Researcher: The target is single-stranded DNA-binding protein from Lactobacillaceae.

Target sequence: MEDINSVQLSGTVITDVKHRQNQDFLTASAYLECIRDHQDRTKKVNVPFKLYNETAADFVKNVKLGDRVLITGRFDASVFSEAPGQSTTRYFIMATSFVKIVKEAAPVVDDQLTNPPKAANDTPIDSSNYSNVLPGGFN

Starting binder: MSEDEYFNRILNIMLALAKQGYSDDEIRARGRERATAAGMTEPEGMSPAELSEEAMHPVEYYLEQAAQ

Backbone model:
Amino acid sequence: MEDINSVQLSGTVITDVKHRQNQDFLTASAYLECIRDHQDRTKKVNVPFKLYNETAADFVKNVKLGDRVLITGRFDASVFSEAPGQSTTRYFIMATSFVKIVKEAAPVVDDQLTNPPKAANDTPIDSSNYSNVLPGGFN
Amino acid sequence: MSEDEYFNRILNIMLALAKQGYSDDEIRARGRERATAAGMTEPEGMSPAELSEEAMHPVEYYLEQAAQ
């Protein structure tokens, strides 16, 4: 019987992306700062995560310290012992995919004449549901 | 030796053991034995115990890809 283990986290990459290349295997790792910010209260959690191979290569190429990402994967751990009777556990997220979160450029409609404060665009409200000026419709 | 050098060498040893069909526990134990026999020194940063367990994740990934 296989248990359910699925995690999605968004946050800011707060360490340099460490990577190791071994022959046919690429590993990348970093820490994600995940924030719960409600009213004037902020809680931060620094979450270690790892990526492998093609996903790691894409991450190393496209993501830098300070970027925001959404990672999807599973909760995992390394368990080891330095001495008899001792056990150490290192928890991490094993990420199987990610999306780099970029801020949408403000829509460039010709409304510097008509819409002084840029609160929203004509179409879409937007909630942006996730935005509308972008190529292809941000669906 | 550096942490990255130790990791790369222990992973090579452990992948070779996995290709020979050893169990996960045997890969762990024999990997550490072969590292010692090969004269690998204490790594900077993470210990041999931690680095060999870190290397088990790539070994497990390799095994899941069906011995490729």
């Amino acid at each position: 019987m296989e248990d359910i283990n699925s995690v999605q986290l968004s946050g800011t990459v707060i360490t340099d992306v460490k990577h190791r290349q071994n022959q046919d295997f690429l590993t990348a790792s970093a820490y994600l700062e995940c924030i719960r910010d409600h009213q004037d209260r902020t809680k931060k959690v620094n979450v270690p995560f790892k990526l492998y191979n093609e996903t790691a290569a894409d991450f190393v190429k496209n993501v830098k310290l300070g970027d925001r990402v959404l990672i999807t994967g599973r909760f995992d751990a390394s368990v080891f012992s330095e001495a008899p009777g001792q056990s150490t556990t290192r928890y991490f997220i094993m990420a199987t995919s990610f999306v780099k979160i970029v801020k949408e450029a403000a829509p460039v409609v010709d409304d510097q004449l008509t819409n002084p404060p840029k609160a929203a665009n004509d179409t879409p409200i937007d909630s942006s549901n996730y935005s509308n000026v972008l190529p292809g419709g941000f669906n | 030796m550096s942490e990255d050098e130790y990791f790369n060498r222990i992973l090579n040893i452990m992948l070779a053991l996995a290709k020979q069909g050893y169990s996960d526990d045997e890969i762990r134990a024999r990997g550490r034995e072969r590292a010692t026999a090969a004269g690998m020194t204490e790594p900077e940063g993470m210990s041999p115990a931690e680095l060999s367990e870190e290397a088990m994740h790539p070994v497990e990934y390799y095994l899941e890809q069906a011995a490729q």

Modeller: All structures and effects of mutations here are computed predictions, not measurements.

Researcher: The first mutant carries L15F, A49S and E54W. Binder L15 has no steady contact, A49 touches target F80, and E54 salt-bridges target K50 and hydrogen-bonds to S78. Should it bind worse than the start?

Modeller: No, it should bind better, and becomes the incumbent. W54 lies against target K50, S78, F80, R90, F92, F138 and N139 and hydrogen-bonds to G137's backbone. F15 reaches target F25, while S49 has no steady partner. Added aromatic packing may help, though no mutation is isolated.

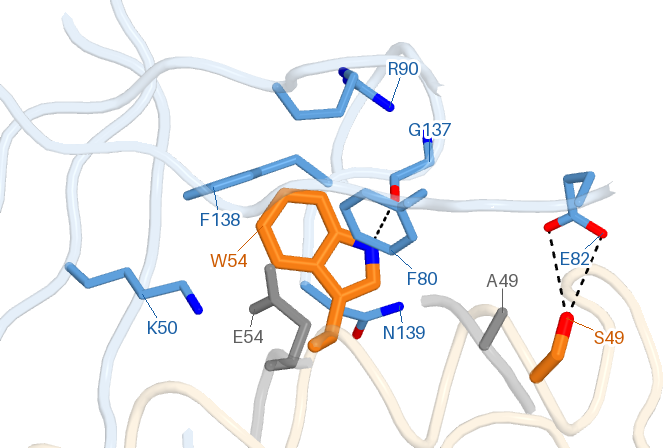
E54W and A49S near target K50, F80 and R90, with old side chains gray, new ones orange and target residues blue. Only one of the repeated predictions is pictured each time, with dashes for its possible hydrogen bonds; only those that persist from model to model count as bonds in the text.

Researcher: Next, W54D replaces that broadly packed tryptophan, and P58F a proline touching target F25 and Y52. True or false: predicted binding is less tight.

Modeller: False; it is predicted tighter, and both mutations are kept. The pose shifts, D54 salt-bridges target R20 and K50, and F58 meets target F25, T27, Y52 and N53. An acid plausibly suits the basic pair, and a ring the aromatic patch.

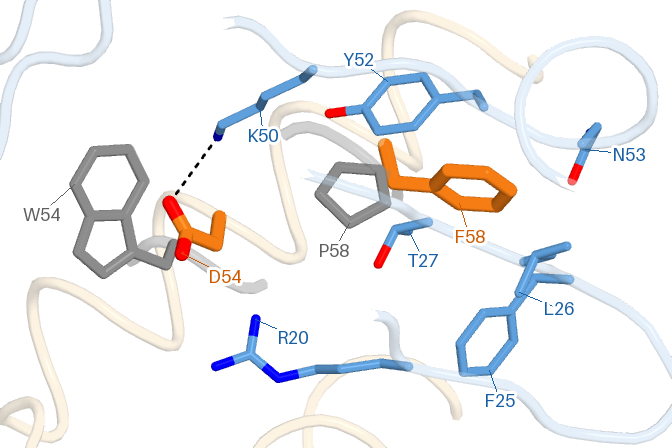
W54D and P58F near target R20, F25, K50 and Y52.

Researcher: Binder S49 now touches target F80 and hydrogen-bonds to S81's backbone and E82. E50 touches target F80 and salt-bridges R90. How would S49A, E50I and D54L fare together?

Modeller: Likely far worse than the incumbent, with no reliable bound arrangement. Stripping the acids that pair with target R20, K50 and R90 is a probable cause.

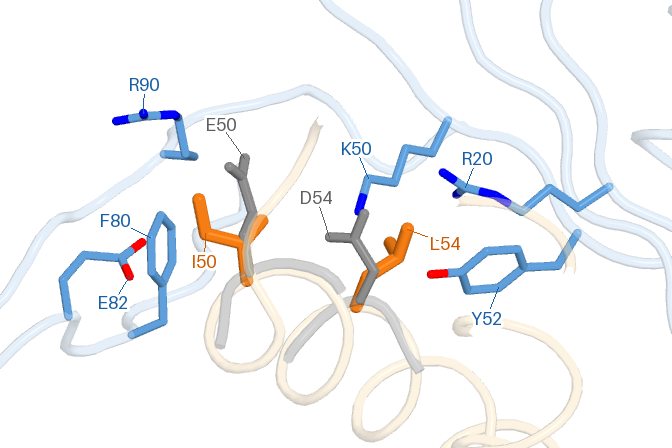
D54L and E50I, overlaid on the earlier pose, near target R20, K50 and R90.

Researcher: Binder F7 rests on target R20 and F25, and E53 on target S78. Does the F7Y, E53D mutant hold on more tightly?

Modeller: Seemingly not; its predicted grip loosens greatly, and its placement is uncertain. The added hydroxyl may fit poorly, or the shorter aspartate may compromise packing and helix stability.

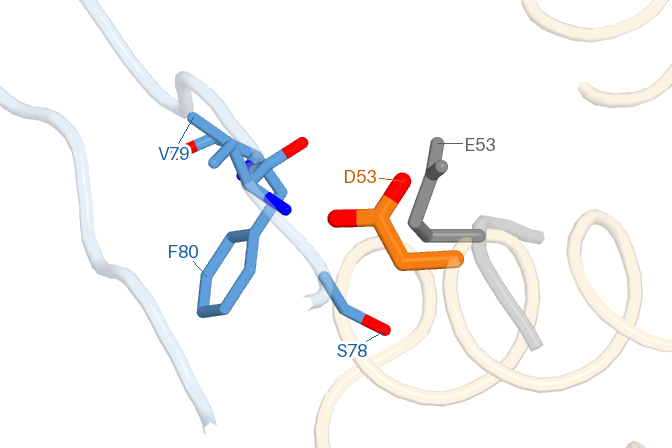
E53D beside target S78, V79 and F80.

Researcher: E50W alone replaces the glutamate contacting target F80 and R90. Is this predicted to be the better binder?

Modeller: No, predicted far worse. W50 touches both residues, but the salt bridge goes, as does binder S47's hydrogen bond to target E82. Bulk apparently cannot substitute for charge here.

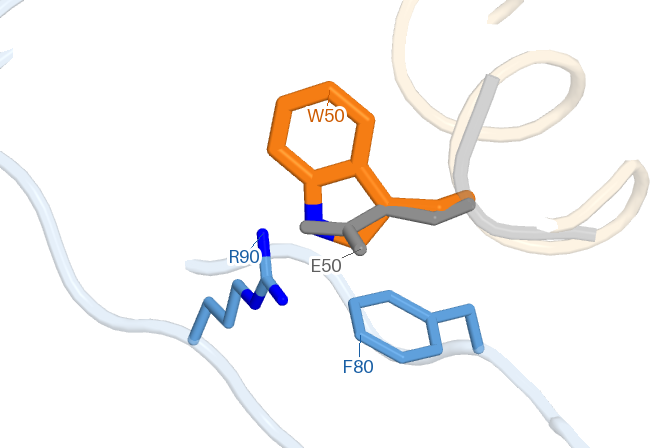
E50W beside target F80 and R90.

Researcher: Binder N8 touches target F25. H57 hydrogen-bonds to target Y52 and D76 and nestles against Y52, F92 and M94. Could N8H with H57I weaken the interaction?

Modeller: Yes, it likely weakens it greatly, and no convincing complex emerges. Isoleucine cannot supply histidine's side-chain hydrogen bonds, though N8H may share the blame.

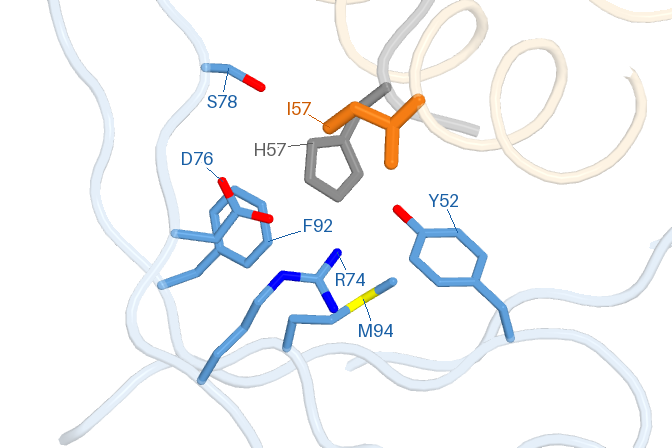
H57I among target Y52, D76, F92 and M94.

Researcher: H57V replaces that same histidine, and F58Y the ring on target F25, T27, Y52 and N53. Should this mutant bind worse?

Modeller: Yes, it is predicted worse. In a shifted pose, V57 retains only target F92, and Y58 touches target T27, Y52 and M94. The missing histidine hydrogen bonds are again a plausible cost.

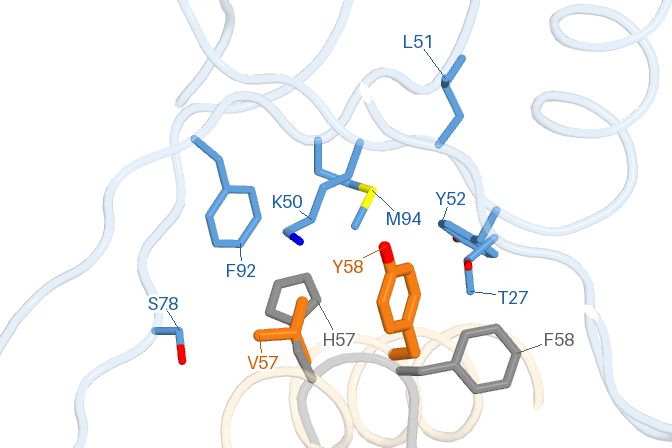
F58Y and H57V near target T27, Y52, F92 and M94.

Researcher: F7A with E53D changes the residues resting on target R20, F25 and S78. True or false: this mutant is expected to bind less tightly.

Modeller: True, far less tightly in the prediction, which settles on no dependable pose. Both mutants containing E53D fare badly, but both also replace binder F7, so either position could be responsible.

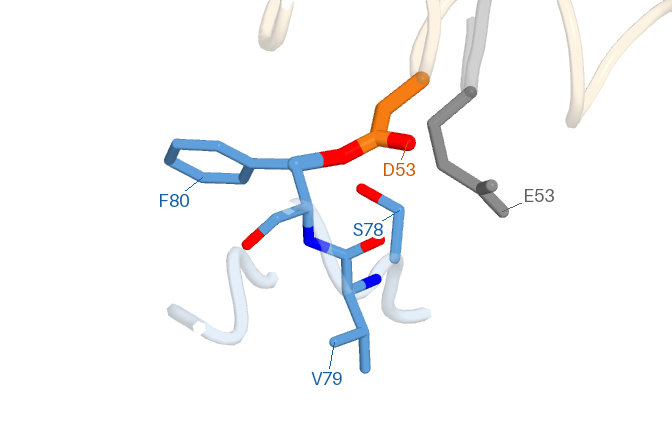
E53D near target S78, V79 and F80.

Researcher: S49A removes the hydroxyl beside target S81 and E82, and F58A the ring on target F25, T27, Y52 and N53. How would that fare?

Modeller: Likely on par, so the incumbent stays. A49 touches target F80 and E82, and A58 only target F25. Binder N8, L11 and N12 gain contacts with target N22, perhaps compensating for the lost ring.

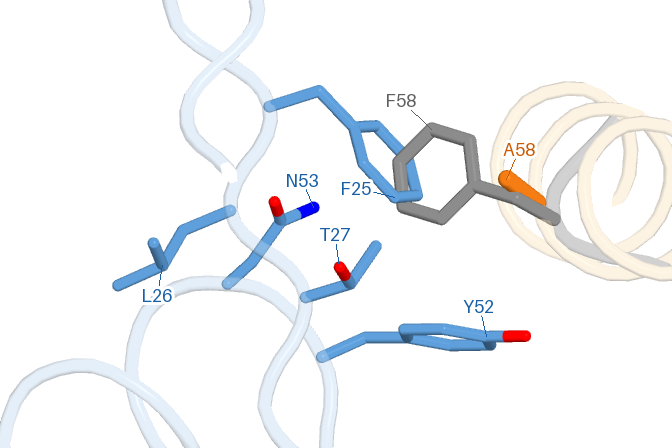
F58A near target F25, T27, Y52 and N53.

Researcher: Binder F15 has no steady target contact in the incumbent. Does the F15L reversion hold on more tightly?

Modeller: Seemingly yes; predicted binding improves, making this the new incumbent. L15 only grazes target D24 and F25. Binder N12 regains a hydrogen bond to target N22, but other contacts go, including binder S49's bond to target E82. The contacts do not clearly explain the gain.

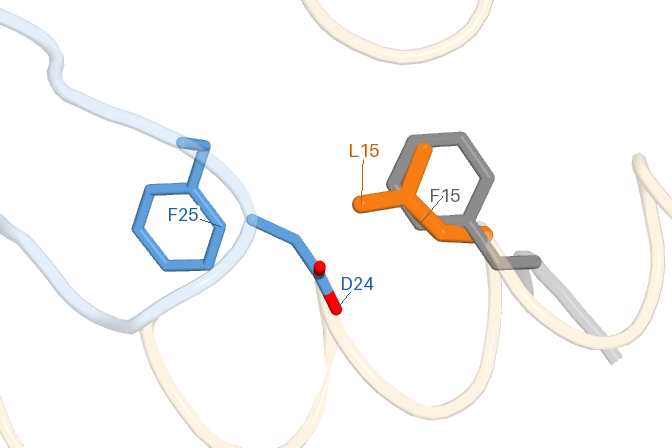
F15L beside target D24 and F25.

Researcher: Binder L51 just brushes target R20, and E53 now leans on target F80. Is the L51F, E53K mutant predicted to be better?

Modeller: No, predicted far worse, without a trustworthy pose. A positive charge may be unwelcome on a face bearing target K50 and R90, or the larger ring may disturb the binder's packing.

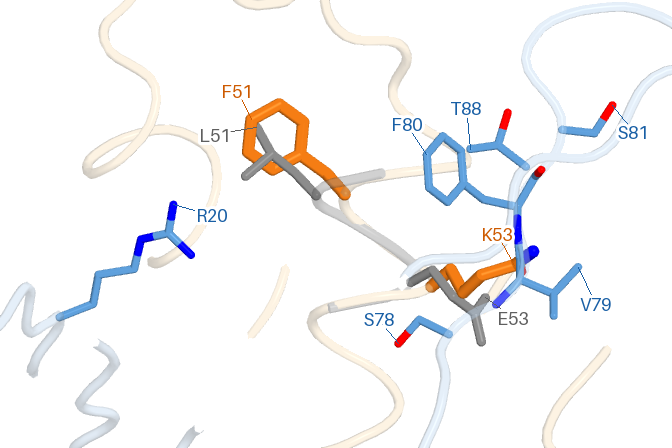
E53K and L51F, overlaid on the earlier pose, near target R20, S78 and F80.

Researcher: Binder M56 makes no lasting contact with the target. Could M56E weaken the interaction?

Modeller: Yes, it likely weakens it. E56 has no steady partner either, and binder E53 and D54 actually gain contacts, so the interface offers no clear explanation. Another acid may destabilize this already acidic helix.

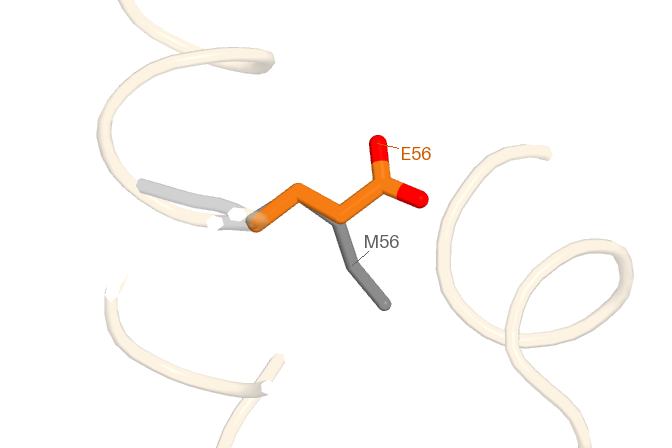
M56E, with no target residue close enough to draw.

Researcher: Binder N8 touches target F25, S49 meets target F80 and S81, and H57 bonds to target Y52 and D76. Should the N8D, S49R, H57M mutant bind worse?

Modeller: Yes, it is expected to be far worse, and cannot be placed with confidence. Methionine offers packing without histidine's polar bonds, which may matter, though the other mutations cloud the cause.

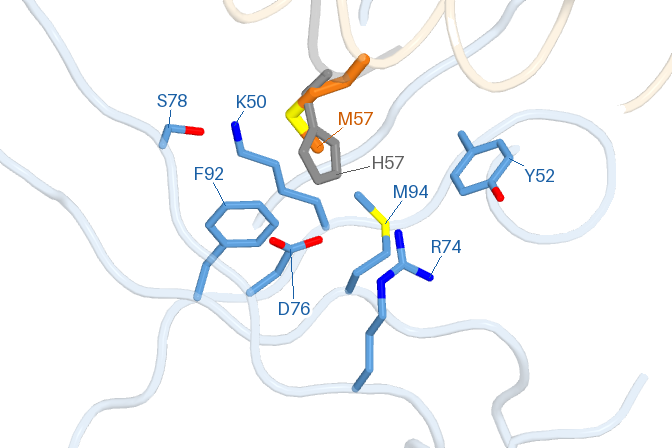
H57M among target Y52, D76, F92 and M94.

Researcher: Binder K19 has no steady partner, S47 hydrogen-bonds to target E82, and S49 to target S81's backbone. True or false: K19R, S47P and S49A together loosen predicted binding.

Modeller: False; predicted binding is roughly equal, and the incumbent stays. R19 salt-bridges target D24, P47 touches target E82, and A49 keeps target F80. The new charge pair may offset the lost hydrogen bonds.

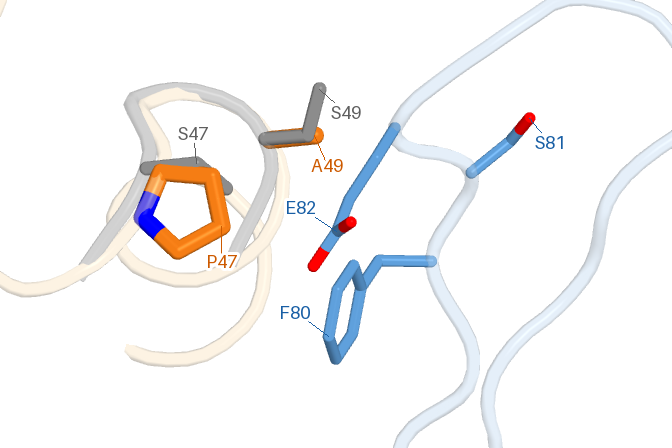
S49A and S47P beside target F80, S81 and E82.

Researcher: How would S47H, E50Q and E53I fare, replacing the serine bonded to target E82 and both glutamates lying on target F80?

Modeller: Likely far worse, with no well-defined complex. Neutral glutamine cannot salt-bridge target R90, which fits the E50W result, but the other mutations may contribute.

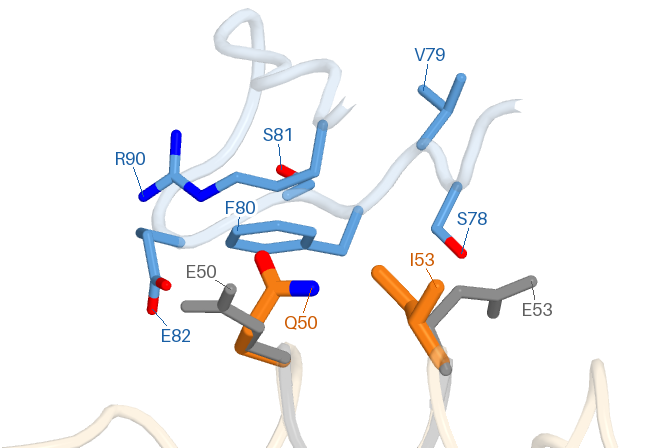
E50Q and E53I, overlaid on the earlier pose, near target F80, E82 and R90.

Researcher: Binder D4 salt-bridges target K18 and R20, as E50 does target R90. Does the D4F, E50K mutant hold on more tightly?

Modeller: Seemingly not; its modelled grip loosens sharply, leaving no credible pose. Both acids are gone, and lysine probably repels target R90.

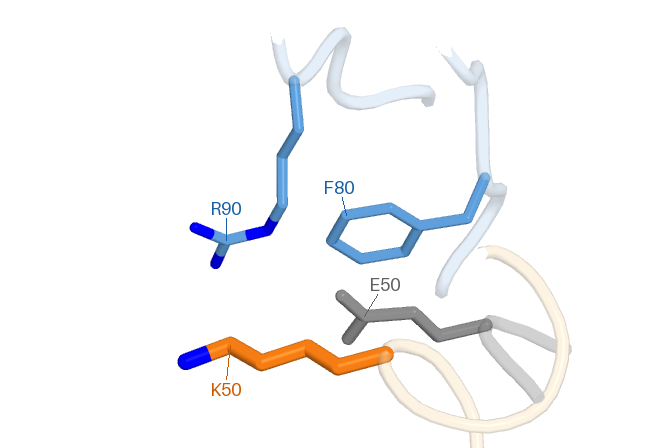
E50K beside target F80 and R90.

Researcher: Binder L15 skims target D24 and F25, L51 brushes target R20, and Y61 lies against target Y52. Is the L15P, L51I, Y61R mutant predicted to be better?

Modeller: No, predicted far worse, with its position unresolved. Proline may break the binder's first helix, and arginine gives up an aromatic pairing, but their effects cannot be separated.

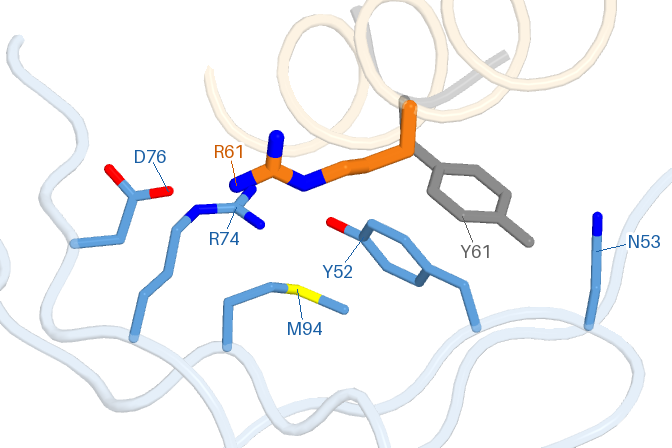
Y61R, overlaid on the earlier pose, near target Y52, R74 and D76.

Researcher: S49L, H57D and F58Y alter the serine at target F80 and S81, the histidine bonded to target Y52 and D76, and the ring on target F25 and Y52. Could they weaken the interaction?

Modeller: Yes, they likely weaken it greatly. Yet L49 touches target F80 and E82, D57 salt-bridges target K50 and hydrogen-bonds to S78, and Y58 hydrogen-bonds to target N53. These new bonds may not repay the loss of histidine's fit and of binder S47's bond to target E82.

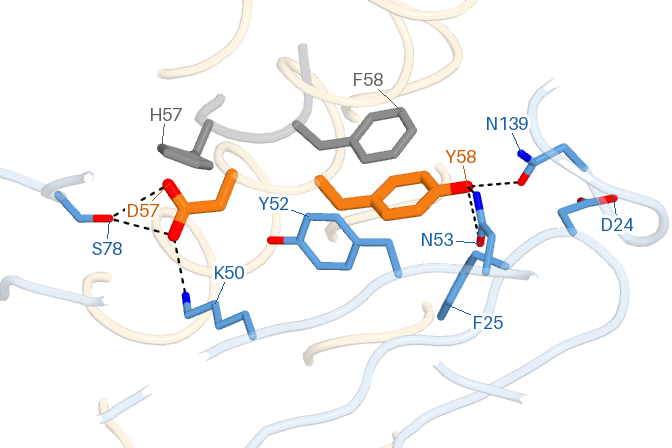
F58Y and H57D near target F25, K50, Y52, N53 and S78.

Researcher: N8H alone replaces the asparagine resting on target F25. Should it bind worse than the incumbent?

Modeller: Yes, it should bind worse. H8 touches target N22 instead, suggesting that the larger side chain fits less well beside target F25. It may therefore have contributed to the earlier loss alongside H57I.

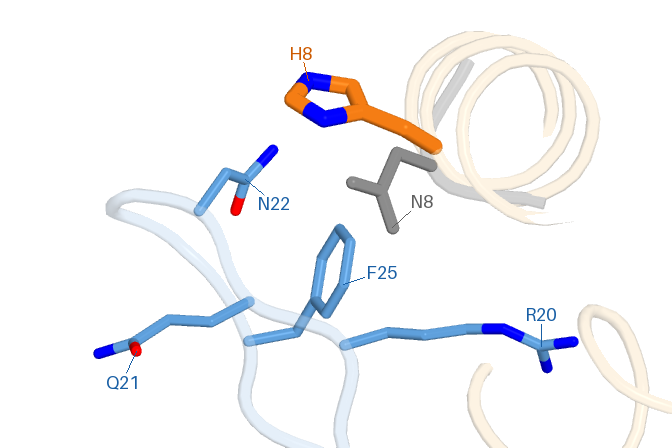
N8H near target R20, N22 and F25.

Researcher: Which design is best overall?

Modeller: The incumbent established by F15L, which is predicted to bind far better than the start, with a confidently modelled interface. Its net mutations are A49S, E54D and P58F.

Final binder: MSEDEYFNRILNIMLALAKQGYSDDEIRARGRERATAAGMTEPEGMSPSELSEDAMHFVEYYLEQAAQ

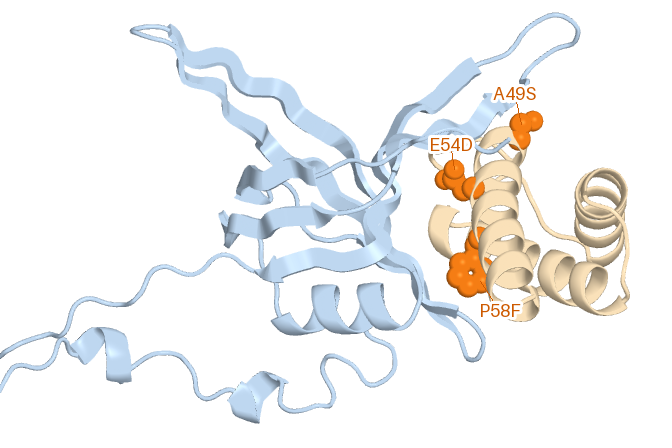
The final complex, with target pale blue, binder pale orange, and the side chains changed by A49S, E54D and P58F as orange spheres.

Researcher: What does this target want from a binder?

Modeller: The predictions favor acids facing the basic residues on its strands: binder E3 and D4 at target K18 and R20, binder D54 at target K50, and binder E50 at target R90. Of these, only E50 has support from a single mutation.

They also favor histidine at binder position 57, hydrogen-bonding to target Y52 and D76 while touching F92 and M94. Every mutant replacing it fares worse, though each carries other changes.

Packing completes the interface: binder F7, N8, L11 and F58 surround target F25, binder F58 and Y61 meet target Y52, and binder S49, E50 and E53 cover target F80. The binder's F58 ring and serines 47 and 49 appear replaceable when other contacts form. At the margins, leucine is preferred to phenylalanine at binder position 15, and methionine to glutamate at 56.

The predictions argue against removing the binder's charge at 50 or placing histidine at 8. Less certainly, they discourage replacing binder F7, E53 or H57, or putting proline inside the first helix.